Scientist: The target is a DUF952 domain-containing protein from Acetobacteraceae: MSQSLCHVATEADWSAAQAGEVYAPAALARDGFLHCCTEAQLGFVLARHFTGATGLLVLRFDPDRVGAAIEWVRSEPDQDPFPHLFGPLPTAAIVSATPA

The starting minibinder is: QQASAEEALLQRIMVEAWREFQREMRKLIKRMRKAGVSEEEIKQFRKLAQRIFMQYLRYFYRALQQ

In silico complex, binder last:
């Protein structure tokens, strides 16, 4: 079994996803993909992009259960790549939702 | 709560469009297999098609935000 990947979500978007079959926040359409990370990258992501934010959850999901493509993108040549999910995240692929 | 209602509508539109895209993709992949296209080529096609579709949705989202 592959290691889980992480996505930082608002409580509102997670609540909306639980009423249906997929997690598909407005940011998915805005950006064209969902920003994800590994567990090891999570601290960096929270510090860099979510400082001061409240009401956040970490969604952990099984990358083998998503239907959409995952592309690992390197922003800088000397940095580890980050996974980008090009589609909605099925709720069935989400293994946990915990406070950030 | 006006912003929340608009986001909910956008979400419904996006999810329905994604479902329709997936239905059409399955039909096309079936035809590709009948034509002898390899599974590796089908995998690469799906990845490209999904990226293009998500960029199309991004354009649509921006048009709605005027």
């Amino acid at each position: 079994m592959s290691q889980s990947l992480c996505h930082v979500a608002t409580e509102a978007d997670w609540s909306a996803a639980q009423a249906g079959e997929v997690y598909a926040p407005a940011a998915l359409a805005r950006d064209g993909f969902l920003h994800c990370c590994t567990e090891a990258q999570l601290g960096f992501v929270l510090a860099r992009h979510f400082t001061g934010a409240t009401g956040l959850l970490v969604l952990r999901f099984d990358p083998d259960r998503v239907g959409a493509a995952i592309e690992w993108v390197r922003s800088e040549p000397d940095q580890d790549p980050f996974p980008h999910l090009f589609g909605p995240l099925p709720t069935a692929a989400i293994v946990s939702a915990t406070p950030a | 709560q006006q912003a929340s209602a608009e986001e909910a509508l956008l979400q419904r539109i996006m999810v329905e469009a994604w479902r329709e895209f997936q239905r059409e993709m399955r039909k096309l992949i079936k035809r590709m297999r009948k034509a002898g296209v390899s599974e590796e080529e089908i995998k690469q096609f799906r990845k490209l098609a999904q990226r293009i579709f998500m960029q199309y949705l991004r354009y649509f989202y921006r048009a709605l935000q005027q």

Colleague: All the structures and outcomes here are computed, reflecting how a model judges the interface rather than any measurement of binding.

Scientist: What does M25F/K34A/Q50T do to the starting binder?

Colleague: It is predicted to be harmless, but no help. Positions 25 and 34 lie in the binder's first helix and 50 in its second. Neither version docks convincingly, so there are no contacts to compare. The starting sequence remains the parent, the design that further mutations are made on.

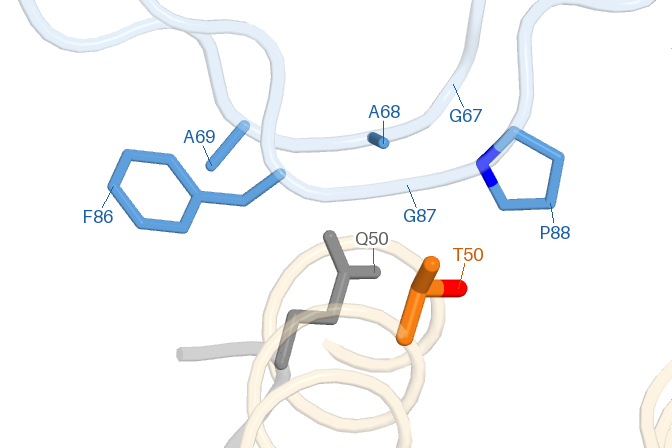
Q50T near target residues Gly67 to Ala69 and Phe86 to Pro88, with the old side chain gray, the new one orange and the target blue. Here and below, any dashes link polar atoms that lie close in one sampled model; some don't hold up in repeat predictions, and the text doesn't count them.

Scientist: And L10H/Q50Y?

Colleague: That ranks lower and is dropped. The first helix trades a leucine for a more polar ring, and the second gains a bulky aromatic, but without a reliable placement I can't say which matters.

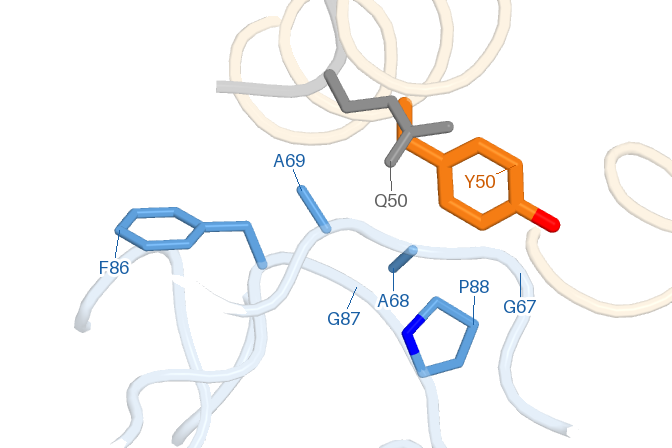
Q50Y with target residues Gly67 to Ala69 and Phe86 to Pro88.

Scientist: How about M14V/R58L?

Colleague: The pair is computed to be unfavorable. It shortens a hydrophobic side chain on the first helix and removes a positive charge from the second. The docking is still uncertain, and the parent stays.

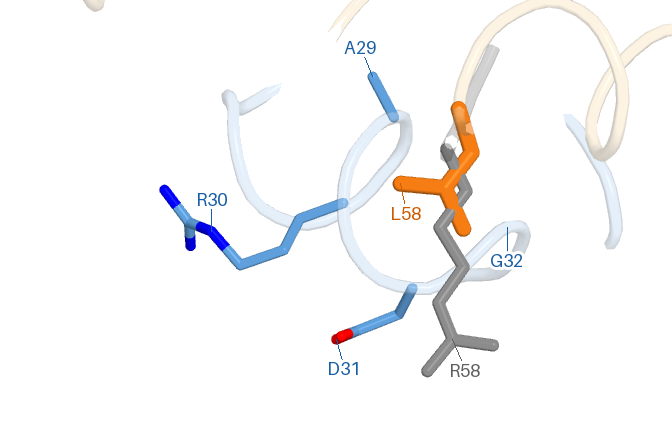
R58L beside target residues Ala29 to Gly32.

Scientist: What happens with W18Y/Q55R?

Colleague: It is less likely to bind, by the model, so neither mutation is kept. The first helix gets a smaller aromatic and the second an extra charge, again with no dependable contacts to explain the result.

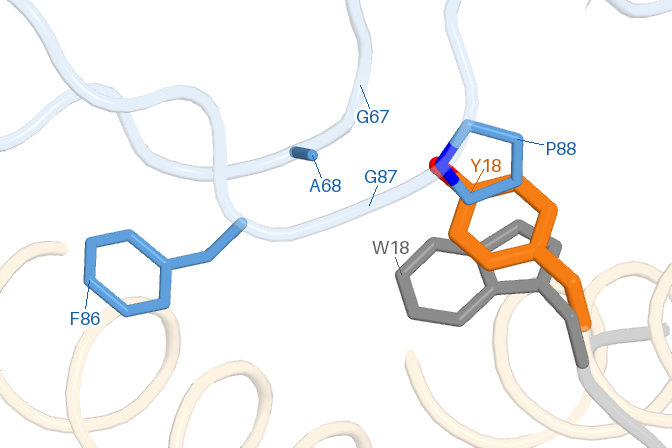
W18Y with the target's Gly67, Ala68 and Phe86 to Pro88.

Scientist: What about A35Q/L57F?

Colleague: This is predicted to be helpful and becomes the parent. The binder now takes up a definite position on the target. Yet its Gln35, at the end of the first helix, makes no lasting contact, and its Phe57, on the second, only grazes the target's Ala29. The effect may be indirect, perhaps through how the helices sit together.

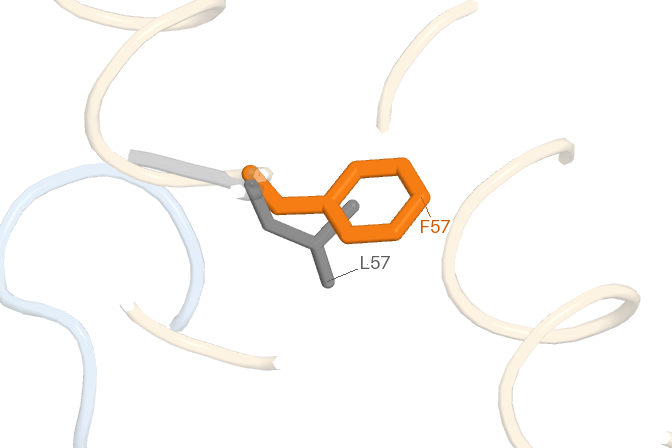
L57F, with no target residue near enough to draw.

Scientist: From that parent, what does Q11F/Q22L do?

Colleague: It ranks far lower and is discarded. On the parent's first helix, Gln11 rests against target Ala24 and Gln22 brushes target Gly67. With both amides replaced by hydrophobic groups, the defined docking disappears. One of these sites may need a polar side chain, or lack room for the replacement.

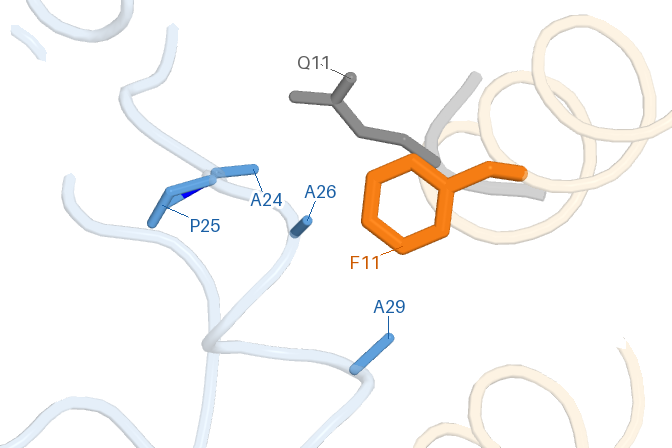
Q11F laid onto the parent's pose, with target Ala24, Pro25, Ala26 and Ala29.

Scientist: And M54K/R58K/Y61D, along the second helix?

Colleague: Those are expected to reduce affinity sharply, so the parent stands. The binder's Met54 nestles among the target's Leu28, Gly32, Phe86 and Gly87. Its Arg58 lies against target Asp31 and Gly32, and its Tyr61 against target Ala29 and Arg30. The mutant has no clear placement. Putting a charge into methionine's largely nonpolar site is a plausible cause, as is losing the tyrosine ring.

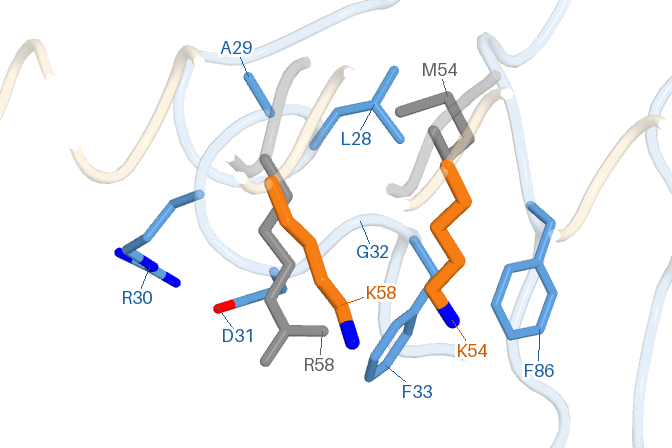
M54K/R58K laid onto the parent's pose, with target Leu28 to Phe33 and Phe86.

Scientist: How does Q22D/R51T/F57W fare?

Colleague: It is computed to be unfavorable and isn't kept. The binder's Arg51, on the second helix, forms a salt bridge with target Glu71 and leans on target Phe86. Threonine has neither that charge nor that reach, which could explain why the docking becomes uncertain. The other mutations alter only glancing contacts, though they may contribute.

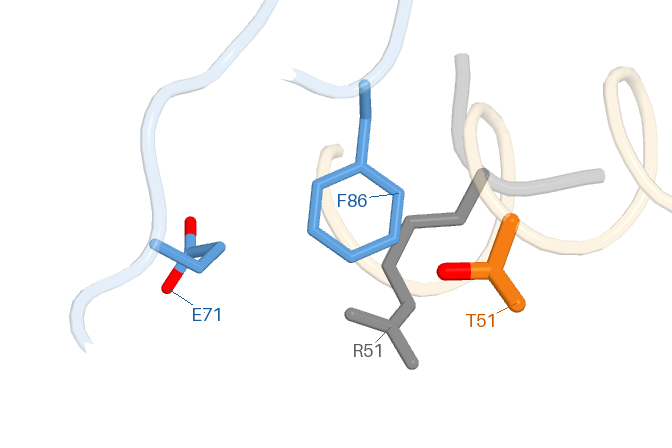
R51T with the target's Glu71 and Phe86.

Scientist: What of Q11H/R58K?

Colleague: It ranks below the parent, which stays. The binder's His11 keeps the contact with target Ala24 and adds a hydrogen bond to its backbone, while binder Leu10 and Met14 pick up target Ala29 and Ala24, respectively. Lys58 still meets target Asp31 but loses Gly32. With these gains alongside that loss, the contacts don't readily explain the drop.

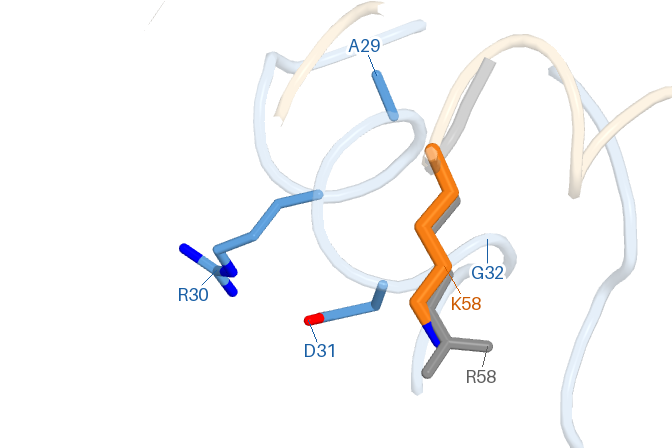
R58K next to target residues Ala29 to Gly32.

Scientist: Suppose the mutations are M14A/M54N?

Colleague: They are predicted to be very harmful and are dropped. The binder's Met14 covers target Leu28 and Ala29, so the two methionines approach Leu28 from different helices. Alanine is much shorter, and asparagine is both shorter and polar. The model can no longer place the binder securely, probably because that hydrophobic packing is gone.

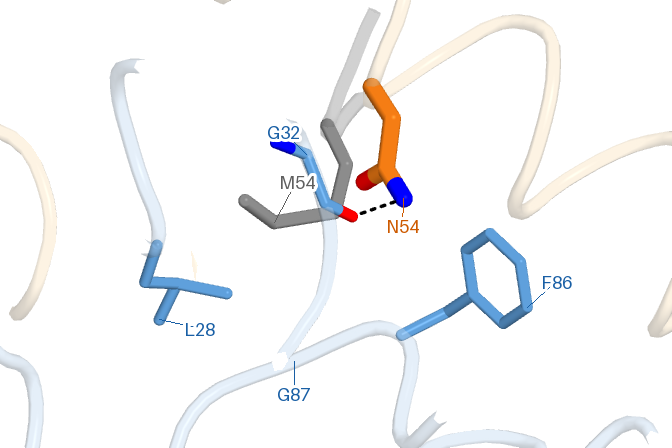
M54N among target Leu28, Gly32, Phe86 and Gly87.

Scientist: What does Q50N/R51L do?

Colleague: It is much less likely to bind, by the model, and the parent holds. The binder's Gln50 hydrogen-bonds to the backbone of target Gly67 and Ala69 and sits against Ala68. Asparagine may hold its amide in the wrong place for that loop, and leucine cannot replace Arg51's salt bridge to target Glu71. Either could account for the loss of a settled pose.

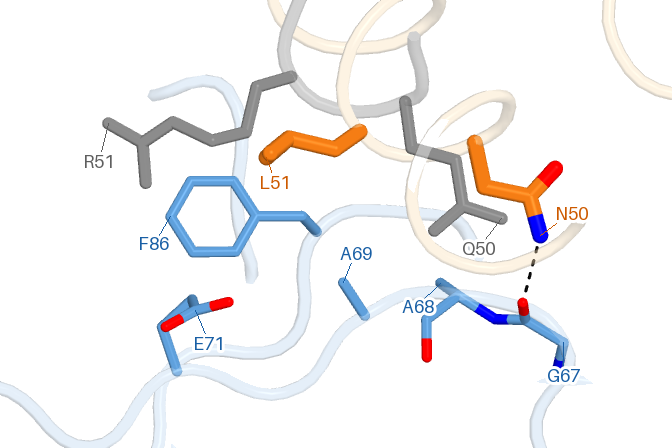
Q50N/R51L with target Gly67 to Ala69, Glu71 and Phe86.

Scientist: And M14L/R46N/M54Q?

Colleague: This ranks far lower, with no reliable docking, and is set aside. Leucine keeps position 14 hydrophobic, but the second helix loses Arg46, which hydrogen-bonds to the backbone of target Gly67, and again loses Met54. Glutamine is about methionine's size, so polarity may be the trouble there, though the mutations can't be separated.

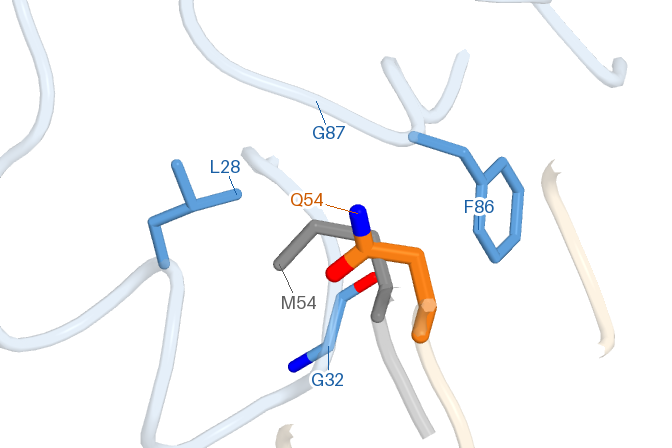
M54Q laid onto the parent's pose, with target Leu28, Gly32, Phe86 and Gly87.

Scientist: How about the neighboring pair F57M/R58K?

Colleague: It is expected to reduce affinity, so the parent is unchanged. The binder's Met57 skims target Ala29 as phenylalanine does, and its Met14 gains target Ala24. Lys58 keeps target Asp31 but again misses Gly32, which might be the cost in this background.

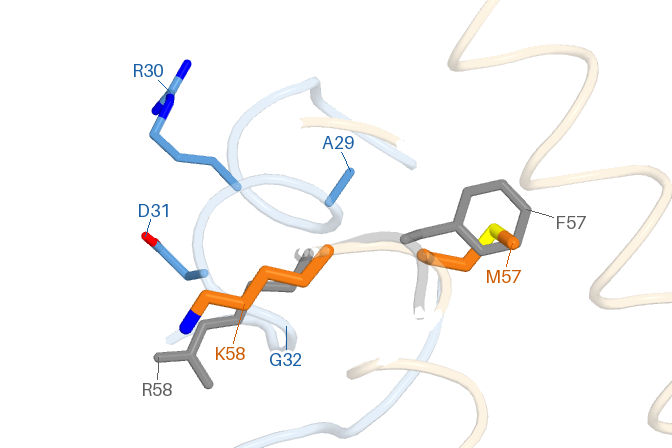
F57M/R58K alongside target residues Ala29 to Gly32.

Scientist: What about M14L/Q50S?

Colleague: That is computed to be favorable, and both are carried forward. The binder's Leu14 retains target Leu28 and Ala29 and also reaches Pro88. Ser50 keeps target Ala68 and the hydrogen bond to Ala69's backbone, while exchanging the backbone bond to Gly67 for one to Phe86. Binder Arg51 now packs against target Glu71, and Arg46 lets go of target Gly67. A small hydroxyl may fit well between those target loops, but leucine could equally deserve the credit.

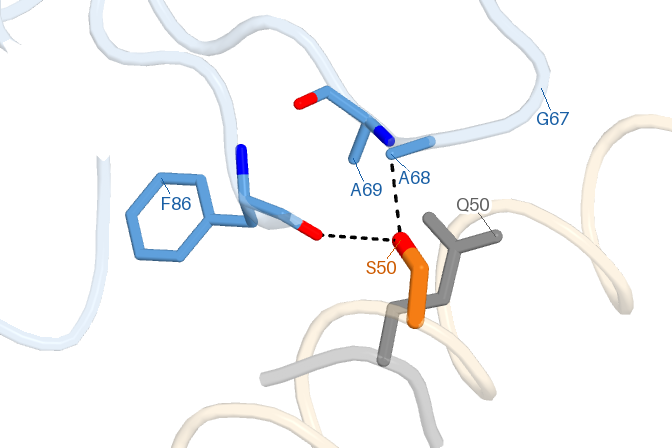
Q50S with target Gly67 to Ala69 and Phe86.

Scientist: On that parent, what does Q11K/K47H do?

Colleague: It is predicted to be harmful and is dropped. Here the binder's Gln11 hydrogen-bonds to the backbone of target Ala24 and lies against Pro25 and Ala26, whereas lysine merely brushes Ala16 and Ala24. On the second helix, His47 keeps lysine's contact with target Ala69 and adds Glu71. The poorer fit at position 11 seems the likelier cause.

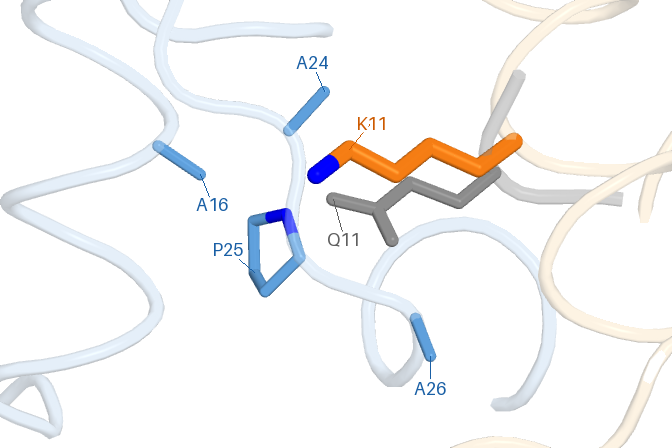
Q11K with the target's Ala16, Ala24, Pro25 and Ala26.

Scientist: And Q2P/L10I/F57M?

Colleague: It ranks higher and takes over as parent. The binder's Pro2, in the opening loop, stays clear of the target like the glutamine it replaces. Ile10 touches target Ala29 more lightly than leucine, and Met57 grazes it much as phenylalanine does. Binder Leu14 shifts from target Ala29 to Ala24, and Trp18 loses target Ala68. These contacts don't explain the gain.

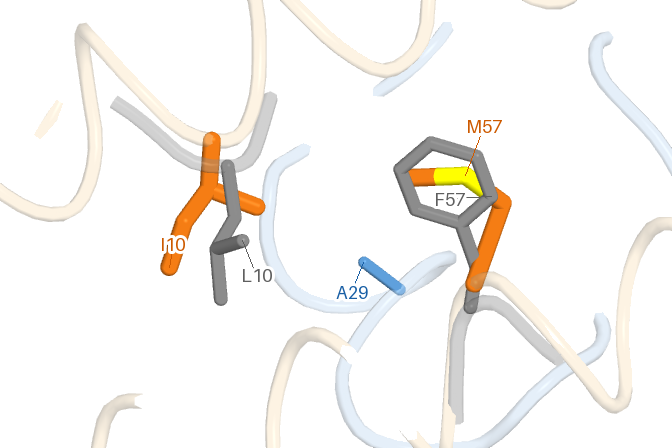
L10I/F57M with the target's Ala29.

Scientist: What happens with A3L/R58K?

Colleague: The pair is expected to enhance affinity, making this the new parent. In the binder's opening loop, Leu3 reaches target Ala12, where alanine makes no steady contact. Lys58 this time retains both target Asp31 and Gly32. Binder Gln11 trades packing on target Ala26 for Ala24, Ser50 loses its bond to target Phe86, and Arg51 no longer packs against target Glu71. The added hydrophobic contact may be what helps, since lysine only preserves arginine's partners.

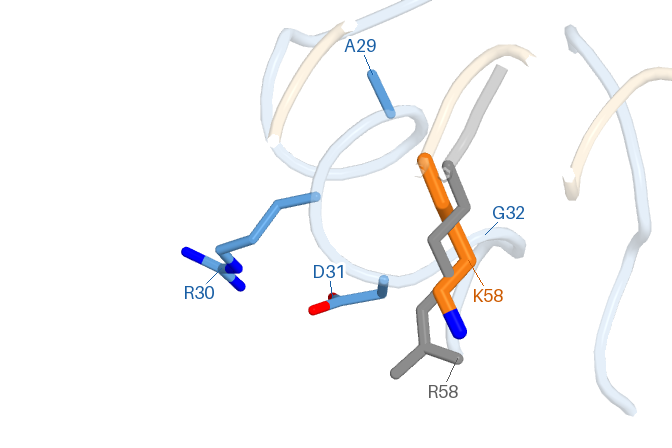
R58K facing target residues Ala29 to Gly32.

Scientist: How does V15E/Q65M turn out?

Colleague: It is computed to be strongly unfavorable and isn't kept. On the binder's first helix, Val15 rests on target Val22. Glutamate still touches it, but puts a charge against a nonpolar side chain, the likely problem. Position 65, near the binder's tail, has no steady contact either way. Binder Gln11 also loses its packing on target Ala24, and Met57 loses target Ala29.

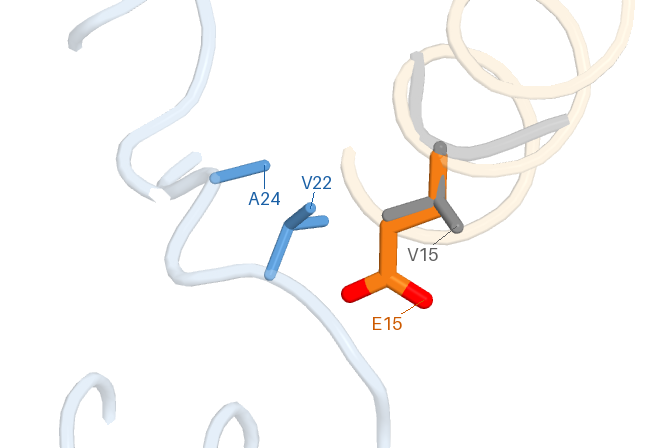
V15E with the target's Val22 and Ala24.

Scientist: And L48A/R62E?

Colleague: It ranks about level, so the parent stays. Neither of these second-helix positions holds the target before or after, which may be why they tolerate such changes. Elsewhere, binder Ser50 regains its bond to target Phe86 and Arg51 packs against target Ala69 and Glu71, while Trp18 loses target Gly87 and Met57 loses target Ala29.

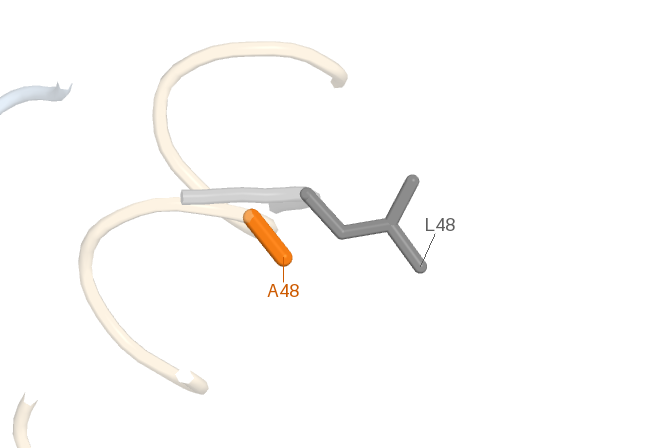
L48A, with no target residue close enough to show.

Scientist: Which design is best overall?

Colleague: The one reached with A3L/R58K. It ranks far above the start, has a confidently predicted interface, and carries Q2P/A3L/L10I/M14L/A35Q/Q50S/L57M/R58K.

Its sequence is: QPLSAEEALIQRILVEAWREFQREMRKLIKRMRKQGVSEEEIKQFRKLASRIFMQYMKYFYRALQQ

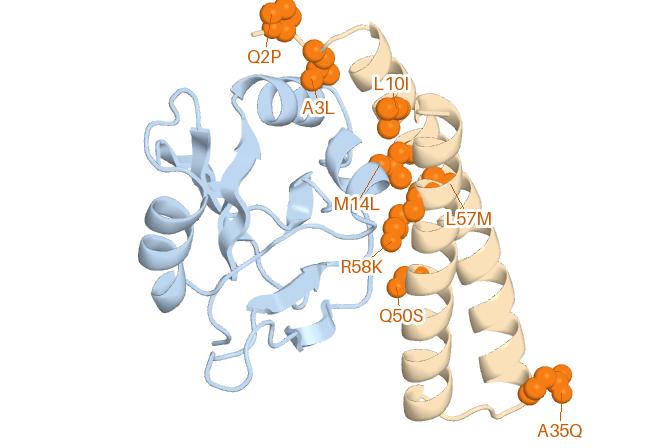
The final complex, with the target pale blue, the binder pale orange and side chains that differ from the start as orange spheres.

Scientist: So what does this target want from a binder?

Colleague: The predictions favor a hydrophobic center shared between the helices. Binder Met54 covers target Leu28, Gly32, Phe86 and Gly87, while Leu14 meets target Ala24 and Leu28. Binder Val15 pairs with target Val22, and Trp18 lies on target Ala68, Gly87 and Pro88. Farther out, binder Leu3 reaches target Ala12, Glu7 and Ile10 meet target Ala26, and Met57 and Tyr61 sit at target Ala29.

Around that center, they favor polar side chains of the right length. Binder Gln11 hydrogen-bonds to target Asp13 in the final design, and the small Ser50 bonds to target Ala69's backbone, which binder Lys47 also approaches. A long, basic residue suits position 51, against target Phe86 and near Glu71, and position 58, beside target Asp31, where lysine's success depends on the accompanying mutations.

Since the mutations always come in groups, lessons about single positions remain inferences. Still, the predictions argue against polar or charged residues at binder position 54, an acid at 15, replacing Gln11 with a ring or lysine, and stripping Arg51 of its charge and reach.